# Minibinder contacts with an HTH cro/C1-type domain-containing protein

The site on this HTH cro/C1-type domain-containing protein posed a problem of mixed chemistry. Leucines, isoleucines and prolines lay among histidines, arginines and glutamates, so a binder had to cover nonpolar surface while accommodating charges of both signs. The starting point was a 90-residue minibinder that faced the site with two helices. All structures and binding outcomes here are computational predictions, not experimental measurements.

Target sequence: MAKNQQETHKIQAWSLINRKYLGQGVRVKRFRRPKRSQIRNRVLLAILMAKDMKLSRLAEELSVSSRSVSAWVYEGRIPSRTNLDKVCRHLGYPPHILFNEALLRQSPIVCQPTPSRFMKRTLAHSPQHNAILTGLCMVYDFSVTDVSIWIGVHPGTFRKWLHHCHLPTLALQEKAENFFRIPRHILFADCELH

Starting binder sequence: HSEQEEAEEAIRRRMRRRRRQFYAESEPLGLDFYDKIQAIKAAASSMSEEEVEERLERARAEFLRKMSRLDEEHRRALEEDEEELRRLRR

Predicted starting complex, target first:
């Protein structure tokens, strides 16, 4: 009985995710579907979106081609050692966070990344925000409410994770890990690195 | 100012130190794995596709084994810290 309720909750959470990413074309299917991107390195893209940094600007700042940066994000290419050192130093993250091989081997996510006005307010309020988690919400176009429901926390609690890099208990970190399918050490890295 | 508040802050400080140590120890593991992958790819023209894939899988397995051990050690230590914090708040 309790096991069936847990399975129903998981199915509802997956249904919400599927509606966000598979069903966003439903609103448009009367006319045309919006284009979606296949993204292999969602963590790198999340960091860039949270920092409001375009791929072309990153390429310019690193003195690398825009095609190389695009390949890092969309094709999941791991840069040469020289460029790996450049991008990791520039963004402030170690290589196993920006270019996690196990994550890059996963199937690409298919979504329409969009900056959210809620997420931009987060950046304006706190320099100590969780950029990775915030950026993942932008990549997947999740609201605070969407994530809060799946993880089982109050939206105000989730906002503290985003705005102030509040580190939740290990159990809650593991729920976030299951939701995003990203190791907790990556999801909450900003709480340590900054 | 209370003894309890000081004890809680000491535990939180220890938890922050454990996290910093995890990132300090995990970074070189990641770099070593990346270097092994690049070396295998550089030698790929002198090996069959089967040999290349076998060597890549061995490097992945070794990296995952090392990272899993580090993660489990860190998880266990943090669980103990969280339990100690709960006992102080009873």
């Amino acid at each position: 009985m309790a096991k069936n309720q847990q399975e129903t909750h998981k199915i509802q959470a997956w249904s919400l995710i599927n509606r966000k990413y598979l069903g966003q074309g439903v609103r448009v299917k009367r006319f045309r579907r919006p284009k979606r991107s296949q993204i292999r390195n969602r963590v790198l893209l999340a960091i860039l979106m949270a920092k409001d940094m375009k791929l072309s600007r990153l390429a310019e700042e690193l003195s690398v081609s825009s095609r190389s940066v695009s390949a890092w994000v969309y094709e999941g290419r791991i840069p040469s050692r020289t460029n790996l050192d450049k991008v990791c130093r520039h963004l402030g993250y170690p290589p196993h966070i920006l270019f996690n091989e196990a994550l890059l081997r996963q199937s690409p996510i298919v979504c329409q990344p969009t900056p959210s006005r809620f997420m931009k307010r987060t950046l304006a309020h706190s320099p100590q925000h969780n950029a990775i988690l915030t950026g993942l919400c932008m990549v997947y176009d999740f609201s605070v409410t969407d994530v809060s429901i799946w993880i089982g926390v109050h939206p105000g609690t989730f906002r503290k994770w985003l705005h102030h890099c509040h580190l939740p208990t290990l159990a809650l970190q593991e729920k976030a890990e299951n939701f995003f399918r990203i190791p907790r050490h990556i999801l909450f890295a900003d709480c340590e690195l900054h | 100012h209370s003894e309890q508040e000081e004890a809680e802050e000491a535990i939180r400080r220890r938890m922050r130190r454990r996290r910093r140590q995890f990132y300090a120890e995990s970074e070189p593991l990641g770099l070593d794995f990346y270097d092994k992958i690049q070396a295998i790819k550089a030698a790929a023209s002198s090996m069959s596709e089967e040999e290349v894939e076998e060597r890549l899988e061995r490097a992945r397995a070794e990296f995952l084994r090392k990272m899993s051990r580090l993660d489990e050690e860190h998880r266990r230590a943090l669980e103990e810290d969280e339990e100690e914090l709960r006992r102080l708040r009873r």

Binder helix 1 ran from the target's H185 and E192, past P95 and H96, to I78 and R81. Helix 2 reached the target's E101, R105, R184 and L170. Each new design was made from, and compared with, the best one so far, called the working design.

## Charged side chains across the interface

The first design carried R60E and was strongly disfavored by the calculation. Binder R60, in helix 2, had packed on target E101 and R105, forming a salt bridge with the former while lying near the like charge of the latter. With glutamate, no reliable pose emerged. Turning the attraction to E101 into repulsion may have outweighed any benefit near R105.

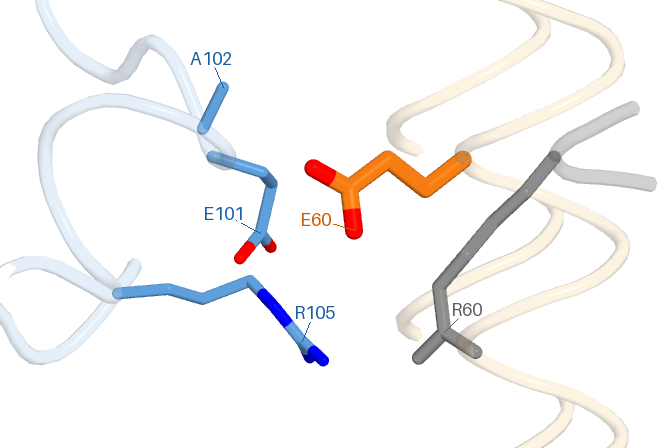
R60E beside target E101, A102 and R105, with the old side chain in gray, the new one in orange and target residues in blue. The close-ups each come from a single predicted structure, whose polar contacts are dashed; the discussion ignores those that don't recur across predictions.

H74E, also in helix 2, produced a large predicted gain. The histidine had only grazed target R184, whereas the glutamate formed a salt bridge with it and a hydrogen bond to target H185. A carboxylate probably suited this spot because it could both balance the arginine's charge and accept a hydrogen bond from the histidine. Binder R75 now lay near the like charge of R184, but the design advanced nonetheless and became the working design.

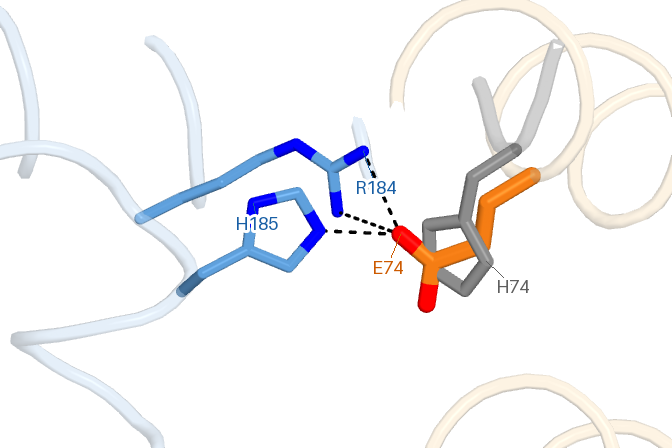
H74E with target R184 and H185.

With R16W/E74T, the modelled interface deteriorated sharply. Binder R16, in helix 1, had made only marginal contact with target C191 and E192, while E74 had held R184 and H185. The variant could not be placed with confidence. A short, neutral threonine cannot form a salt bridge, which was a plausible cause, although the bulky tryptophan may also have contributed.

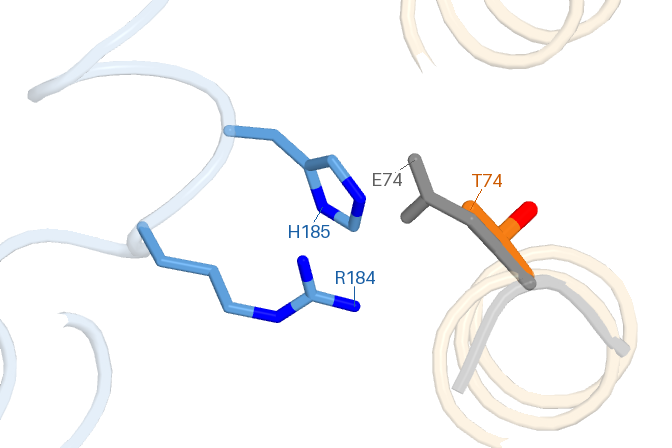
E74T near target R184 and H185, with the variant laid onto the earlier design's pose.

R19M/R60K/R75A was predicted to be severely damaging. Each of these binder arginines had formed a salt bridge: R19 with target E192, R60 with E101 and R75 with E174. R19 had also packed on target L167. Methionine and alanine removed positive charges, while lysine kept its charge with a different reach and shape. No dependable pose remained, and the loss could not be assigned to any one mutation.

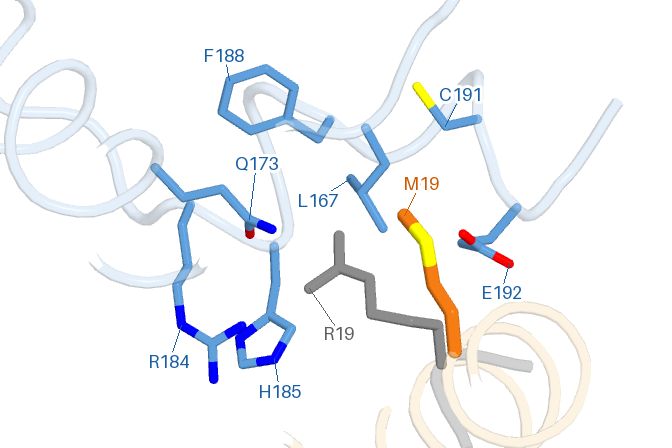
R19M, laid onto the earlier design's pose, near target L167, R184, H185 and E192.

## The surfaces around target H96 and H185

G30F/D71Y was favored by the calculation. In helix 1, glycine 30 had scarcely reached target H96, and the phenylalanine packed on both P95 and H96. In helix 2, tyrosine 71 gave up the aspartate's salt bridge with target R184 but packed on R184 and H185. The pose shifted, with binder E27 gaining packing on P95 and H96, R60 losing its packing on E101, and R75 leaving the charge of R184. The aromatic rings probably covered surface that the smaller residues could not, though their separate contributions were unknown. Both mutations entered the working design.

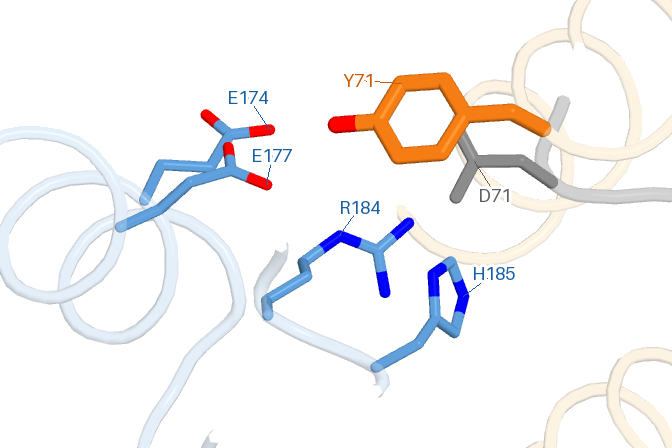
D71Y among target E174, E177, R184 and H185.

A large predicted loss followed Y23L/L31D/L78Q. Binder Y23, in helix 1, had packed on target I97, H185, A189 and E192 and formed a hydrogen bond to the H185 backbone. Leucine kept only the E192 packing, adding a hydrogen bond from its own backbone to H96. Binder D31 traded leucine's packing on target P95 for a salt bridge with R81, and Q78, in helix 2, packed on target L170, which the old leucine had just brushed. Binder E27 also lost P95, while L64 gained target L104. The new contacts apparently did not make up for those surrendered in helix 1.

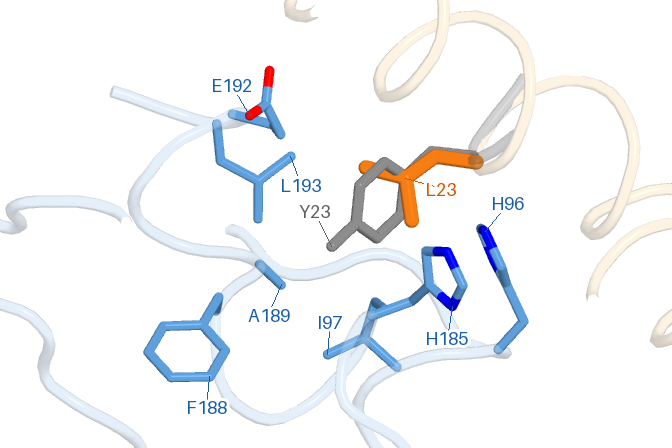
Y23L with target H96, I97, H185, A189 and E192.

The E27H/L31F/E82K design was expected to be a much weaker binder. In helix 1, E27 had packed on target P95 and H96, and L31 on P95. In helix 2, E82 had packed on target T169 and L170 and formed a hydrogen bond to the L170 backbone. The variant had no trustworthy pose. Crowding by the new rings near P95 and the charge reversal at position 82 were both possible causes.

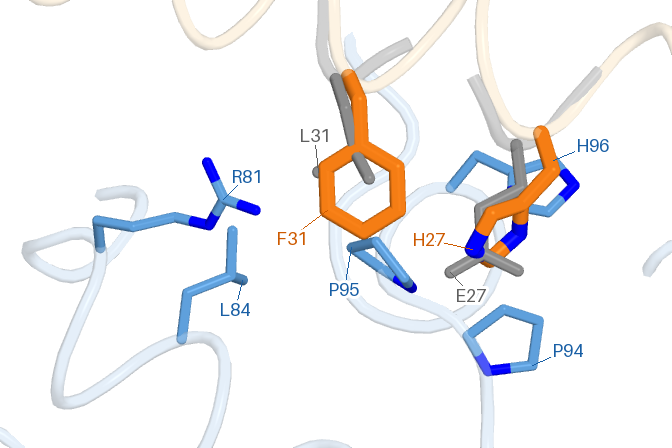
E27H and L31F, laid onto the earlier design's pose, near target R81, P94, P95 and H96.

R20Q/F30I, both in helix 1, was also heavily disfavored by the calculation. Position 20 stayed at the fringe of target E192 with either residue. Isoleucine 30 packed on target H96 but missed P95, which phenylalanine had reached. Other binder contacts disappeared too: Y23 with target I97, S26 with H96 and E27 with P95. The pattern suggested that the branched side chain seated this stretch less well than a flat ring, although F30I was not examined alone.

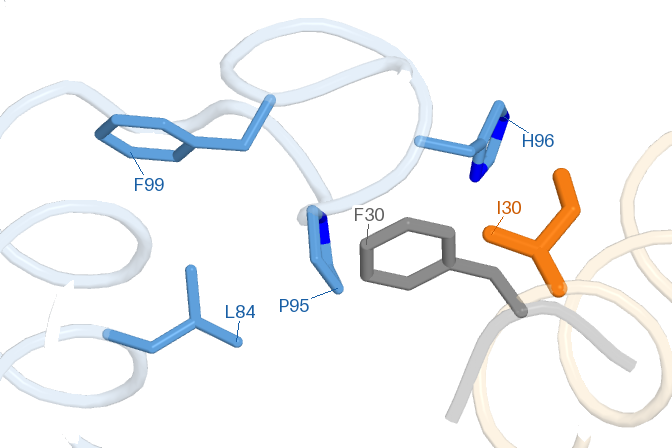
F30I facing target L84, P95, H96 and F99.

R20K was predicted to be tolerated, with essentially no change. Lysine, like arginine, was positive and made only glancing contact with target E192, so the exchange probably had little to disturb. The working design retained R20.

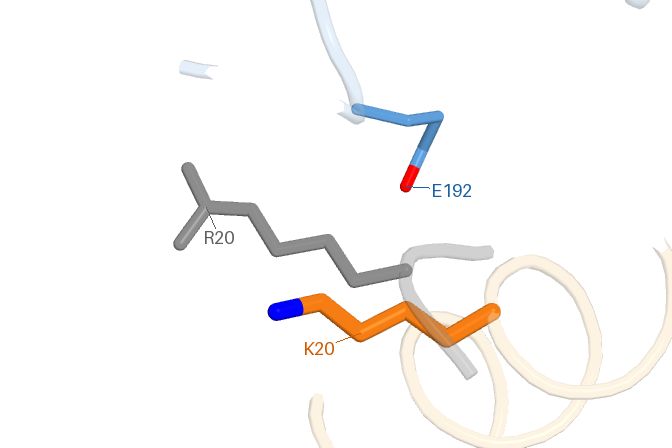
R20K beside target E192.

The modelled interface deteriorated greatly with R19F/F22T/Y23Q, all in helix 1. Binder F19 packed on target L167, R184, H185 and F188 but lacked the arginine's salt bridge with E192. T22 still touched H185. Q23 kept the hydrogen bond to the H185 backbone and added bonds to H96, yet lost the tyrosine's packing on I97, A189 and E192. The pose moved, and binder S26 lost its hydrogen bond to H96. Together with the design containing Y23L, this hinted that the tyrosine's broad packing mattered, though both designs carried other mutations.

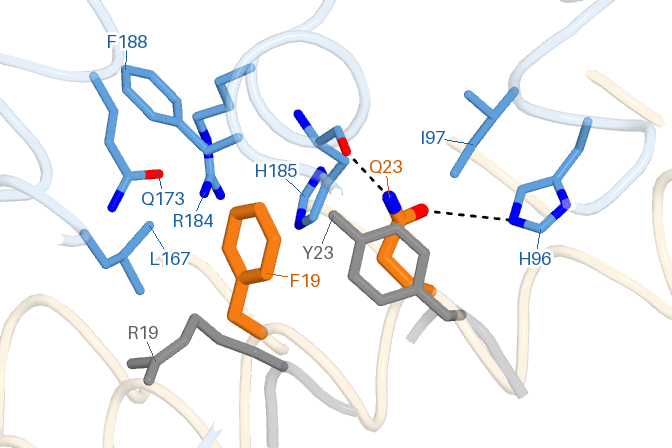
Y23Q and R19F with target H96, I97, L167, R184, H185 and F188.

## Helix 2 near target E174 and R184

E74H, a return to the starting residue, gave a large predicted loss. Binder E74 had paired with target R184 and had both packed on and hydrogen-bonded to H185. With histidine, the calculation found no convincing pose. This single mutation supported the inference that a negative charge was needed here even with F30 and Y71 present.

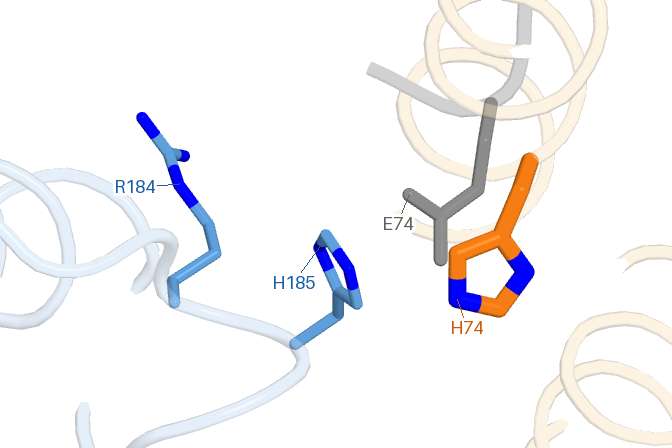
E74H next to target R184 and H185.

E74P was likewise predicted to be highly damaging. Proline made no consistent target contact in place of the glutamate's bonds to R184 and H185. The pose shifted, and binder F22, Y23 and S26 lost contacts with target H185, I97 and H96, respectively. Loss of the carboxylate was common to every replacement of E74, and proline may also have distorted the helix.

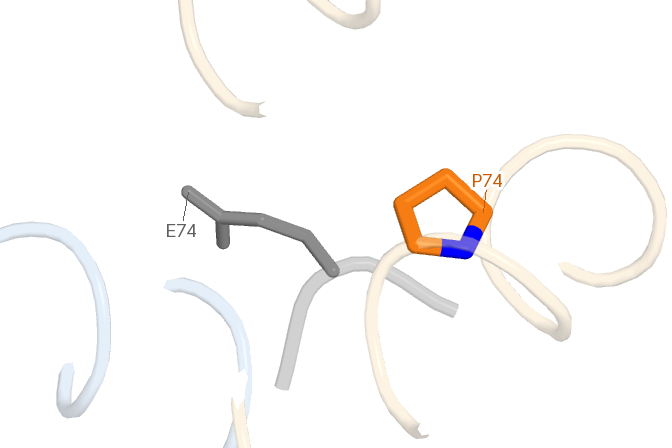
E74P, with the old binder laid onto the new pose and no target residue close enough to be drawn.

The calculation strongly disfavored S26N/R75Y. Binder S26, in helix 1, had formed a hydrogen bond to target H96, and R75 a salt bridge with E174. Asparagine needs more room than serine, and tyrosine lacks the charge to pair with glutamate. Either could have been responsible, and the pose was too uncertain to distinguish them.

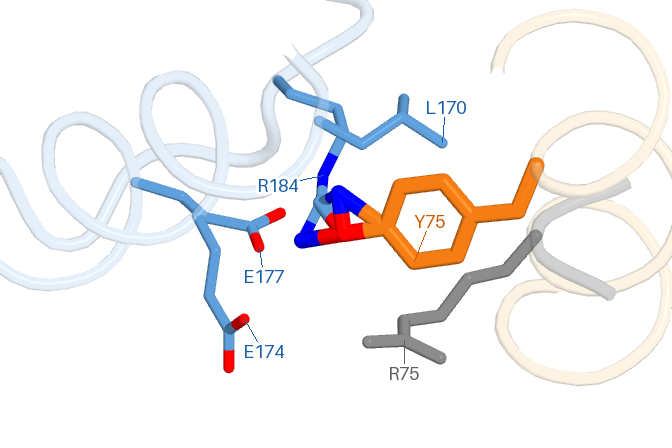
R75Y near target L170, E174, E177 and R184.

## The surroundings of target I78, L104 and E177

With R13A/E25K/Q38L, all in helix 1, the modelled interface improved. Binder positions 13 and 25 had no persistent target contact before or after. Q38 had none either, but leucine packed on target I78, a natural partner for a nonpolar side chain. In helix 2, E53 gained a salt bridge with target R105 and L64 packed on L104. The leucine offered the most direct explanation, but indirect effects of the other mutations could not be excluded. This became the working design.

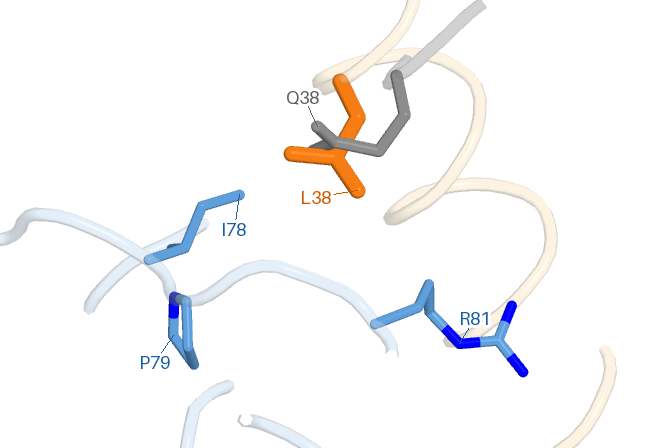
Q38L with target I78, P79 and R81.

E27Q/R60L/E74H was expected to bind far more weakly. Binder E27 had packed on target P95 and H96, R60 by now packed on L104 near the like charge of R105, and E74 engaged R184 and H185. No reliable pose was obtained. E74H had already caused a large predicted loss alone and may have sufficed here, so the design said little about the other mutations.

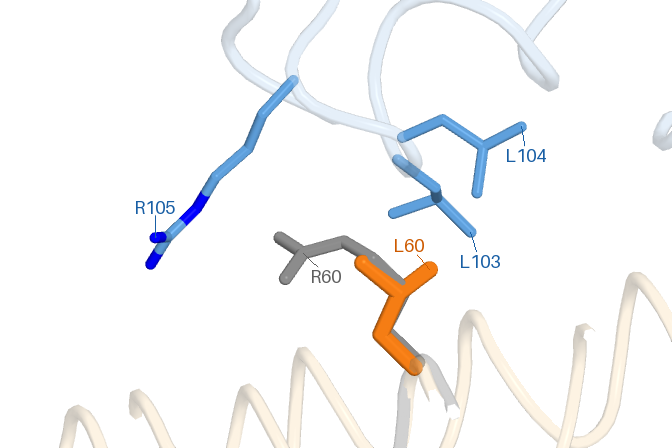
R60L, laid onto the earlier design's pose, near target L103, L104 and R105.

Y34F, in helix 1, brought a large predicted loss. The tyrosine had packed on target I78, P79, R81, L84 and L103 and formed a hydrogen bond to the P79 backbone. Phenylalanine, lacking only the hydroxyl, retained just the packing on I78 and L84. Binder Y23 lost its contacts with target H96 and I97, and F30 lost L103, while F33 and R60 gained contacts with target E101. The hydroxyl therefore appeared to fix the ring in place and help position the rest of the helix.

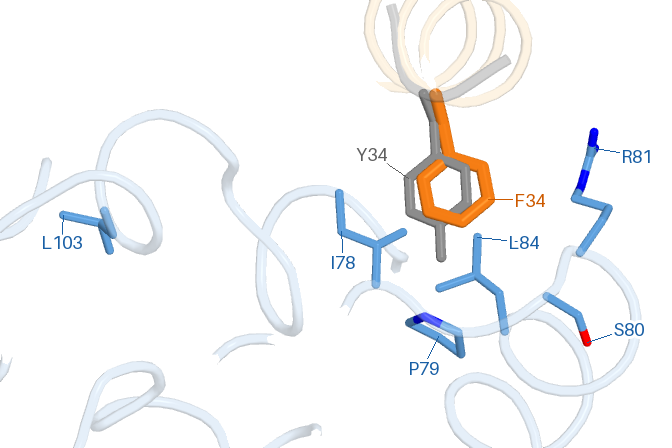
Y34F among target I78, P79, R81, L84 and L103.

Y71R was predicted to be roughly neutral. The binder tyrosine had formed hydrogen bonds to target E177 and R184 and packed on R184 and H185. Arginine instead made a salt bridge with E177 while sitting near the like charge of R184. The new attraction may have offset the repulsion and lost packing. The working design kept Y71.

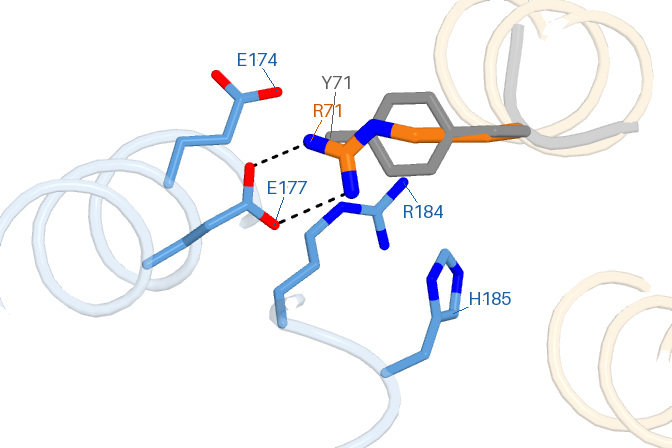
Y71R with target E174, E177, R184 and H185.

## The interface as a whole

The best design overall carried R13A/E25K/G30F/Q38L/D71Y/H74E. Its interface was modelled with confidence, and it was expected to be a much stronger binder than the starting design.

Final binder sequence: HSEQEEAEEAIRARMRRRRRQFYAKSEPLFLDFYDKILAIKAAASSMSEEEVEERLERARAEFLRKMSRLYEEERRALEEDEEELRRLRR

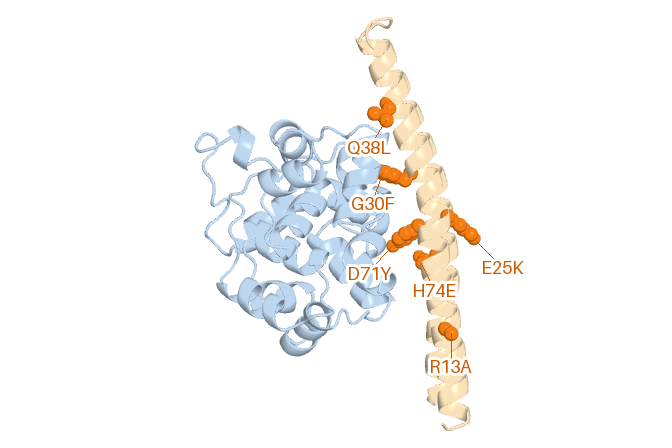
The whole final complex, with the target in pale blue, the binder in pale orange and side chains that differ from the start as orange spheres.

The predictions most clearly favored two binder residues, each examined by single mutation: glutamate at 74, paired with target R184 and H185, and tyrosine at 34, packed among I78, L84 and L103 with a hydrogen bond to the P79 backbone. Histidine or proline at 74 and phenylalanine at 34 were choices to avoid.

Less directly, designs with several mutations favored large side chains along binder helix 1: tyrosine at 23 against target I97 and H185, phenylalanine at 30 over P95 and H96, and leucines at 31 and 38 against P95 and I78. They were also consistent with keeping a small hydrogen-bonding serine at 26 and arginines at 19 and 75, opposite target E192 and E174. Binder position 71 accepted tyrosine or arginine, and position 20 arginine or lysine, while glutamate at 60 was disfavored in the starting pose. Overall, the predictions favored adding packing while preserving well-placed polar groups, and disfavored designs that exchanged the packing of helix 1 for new polar contacts.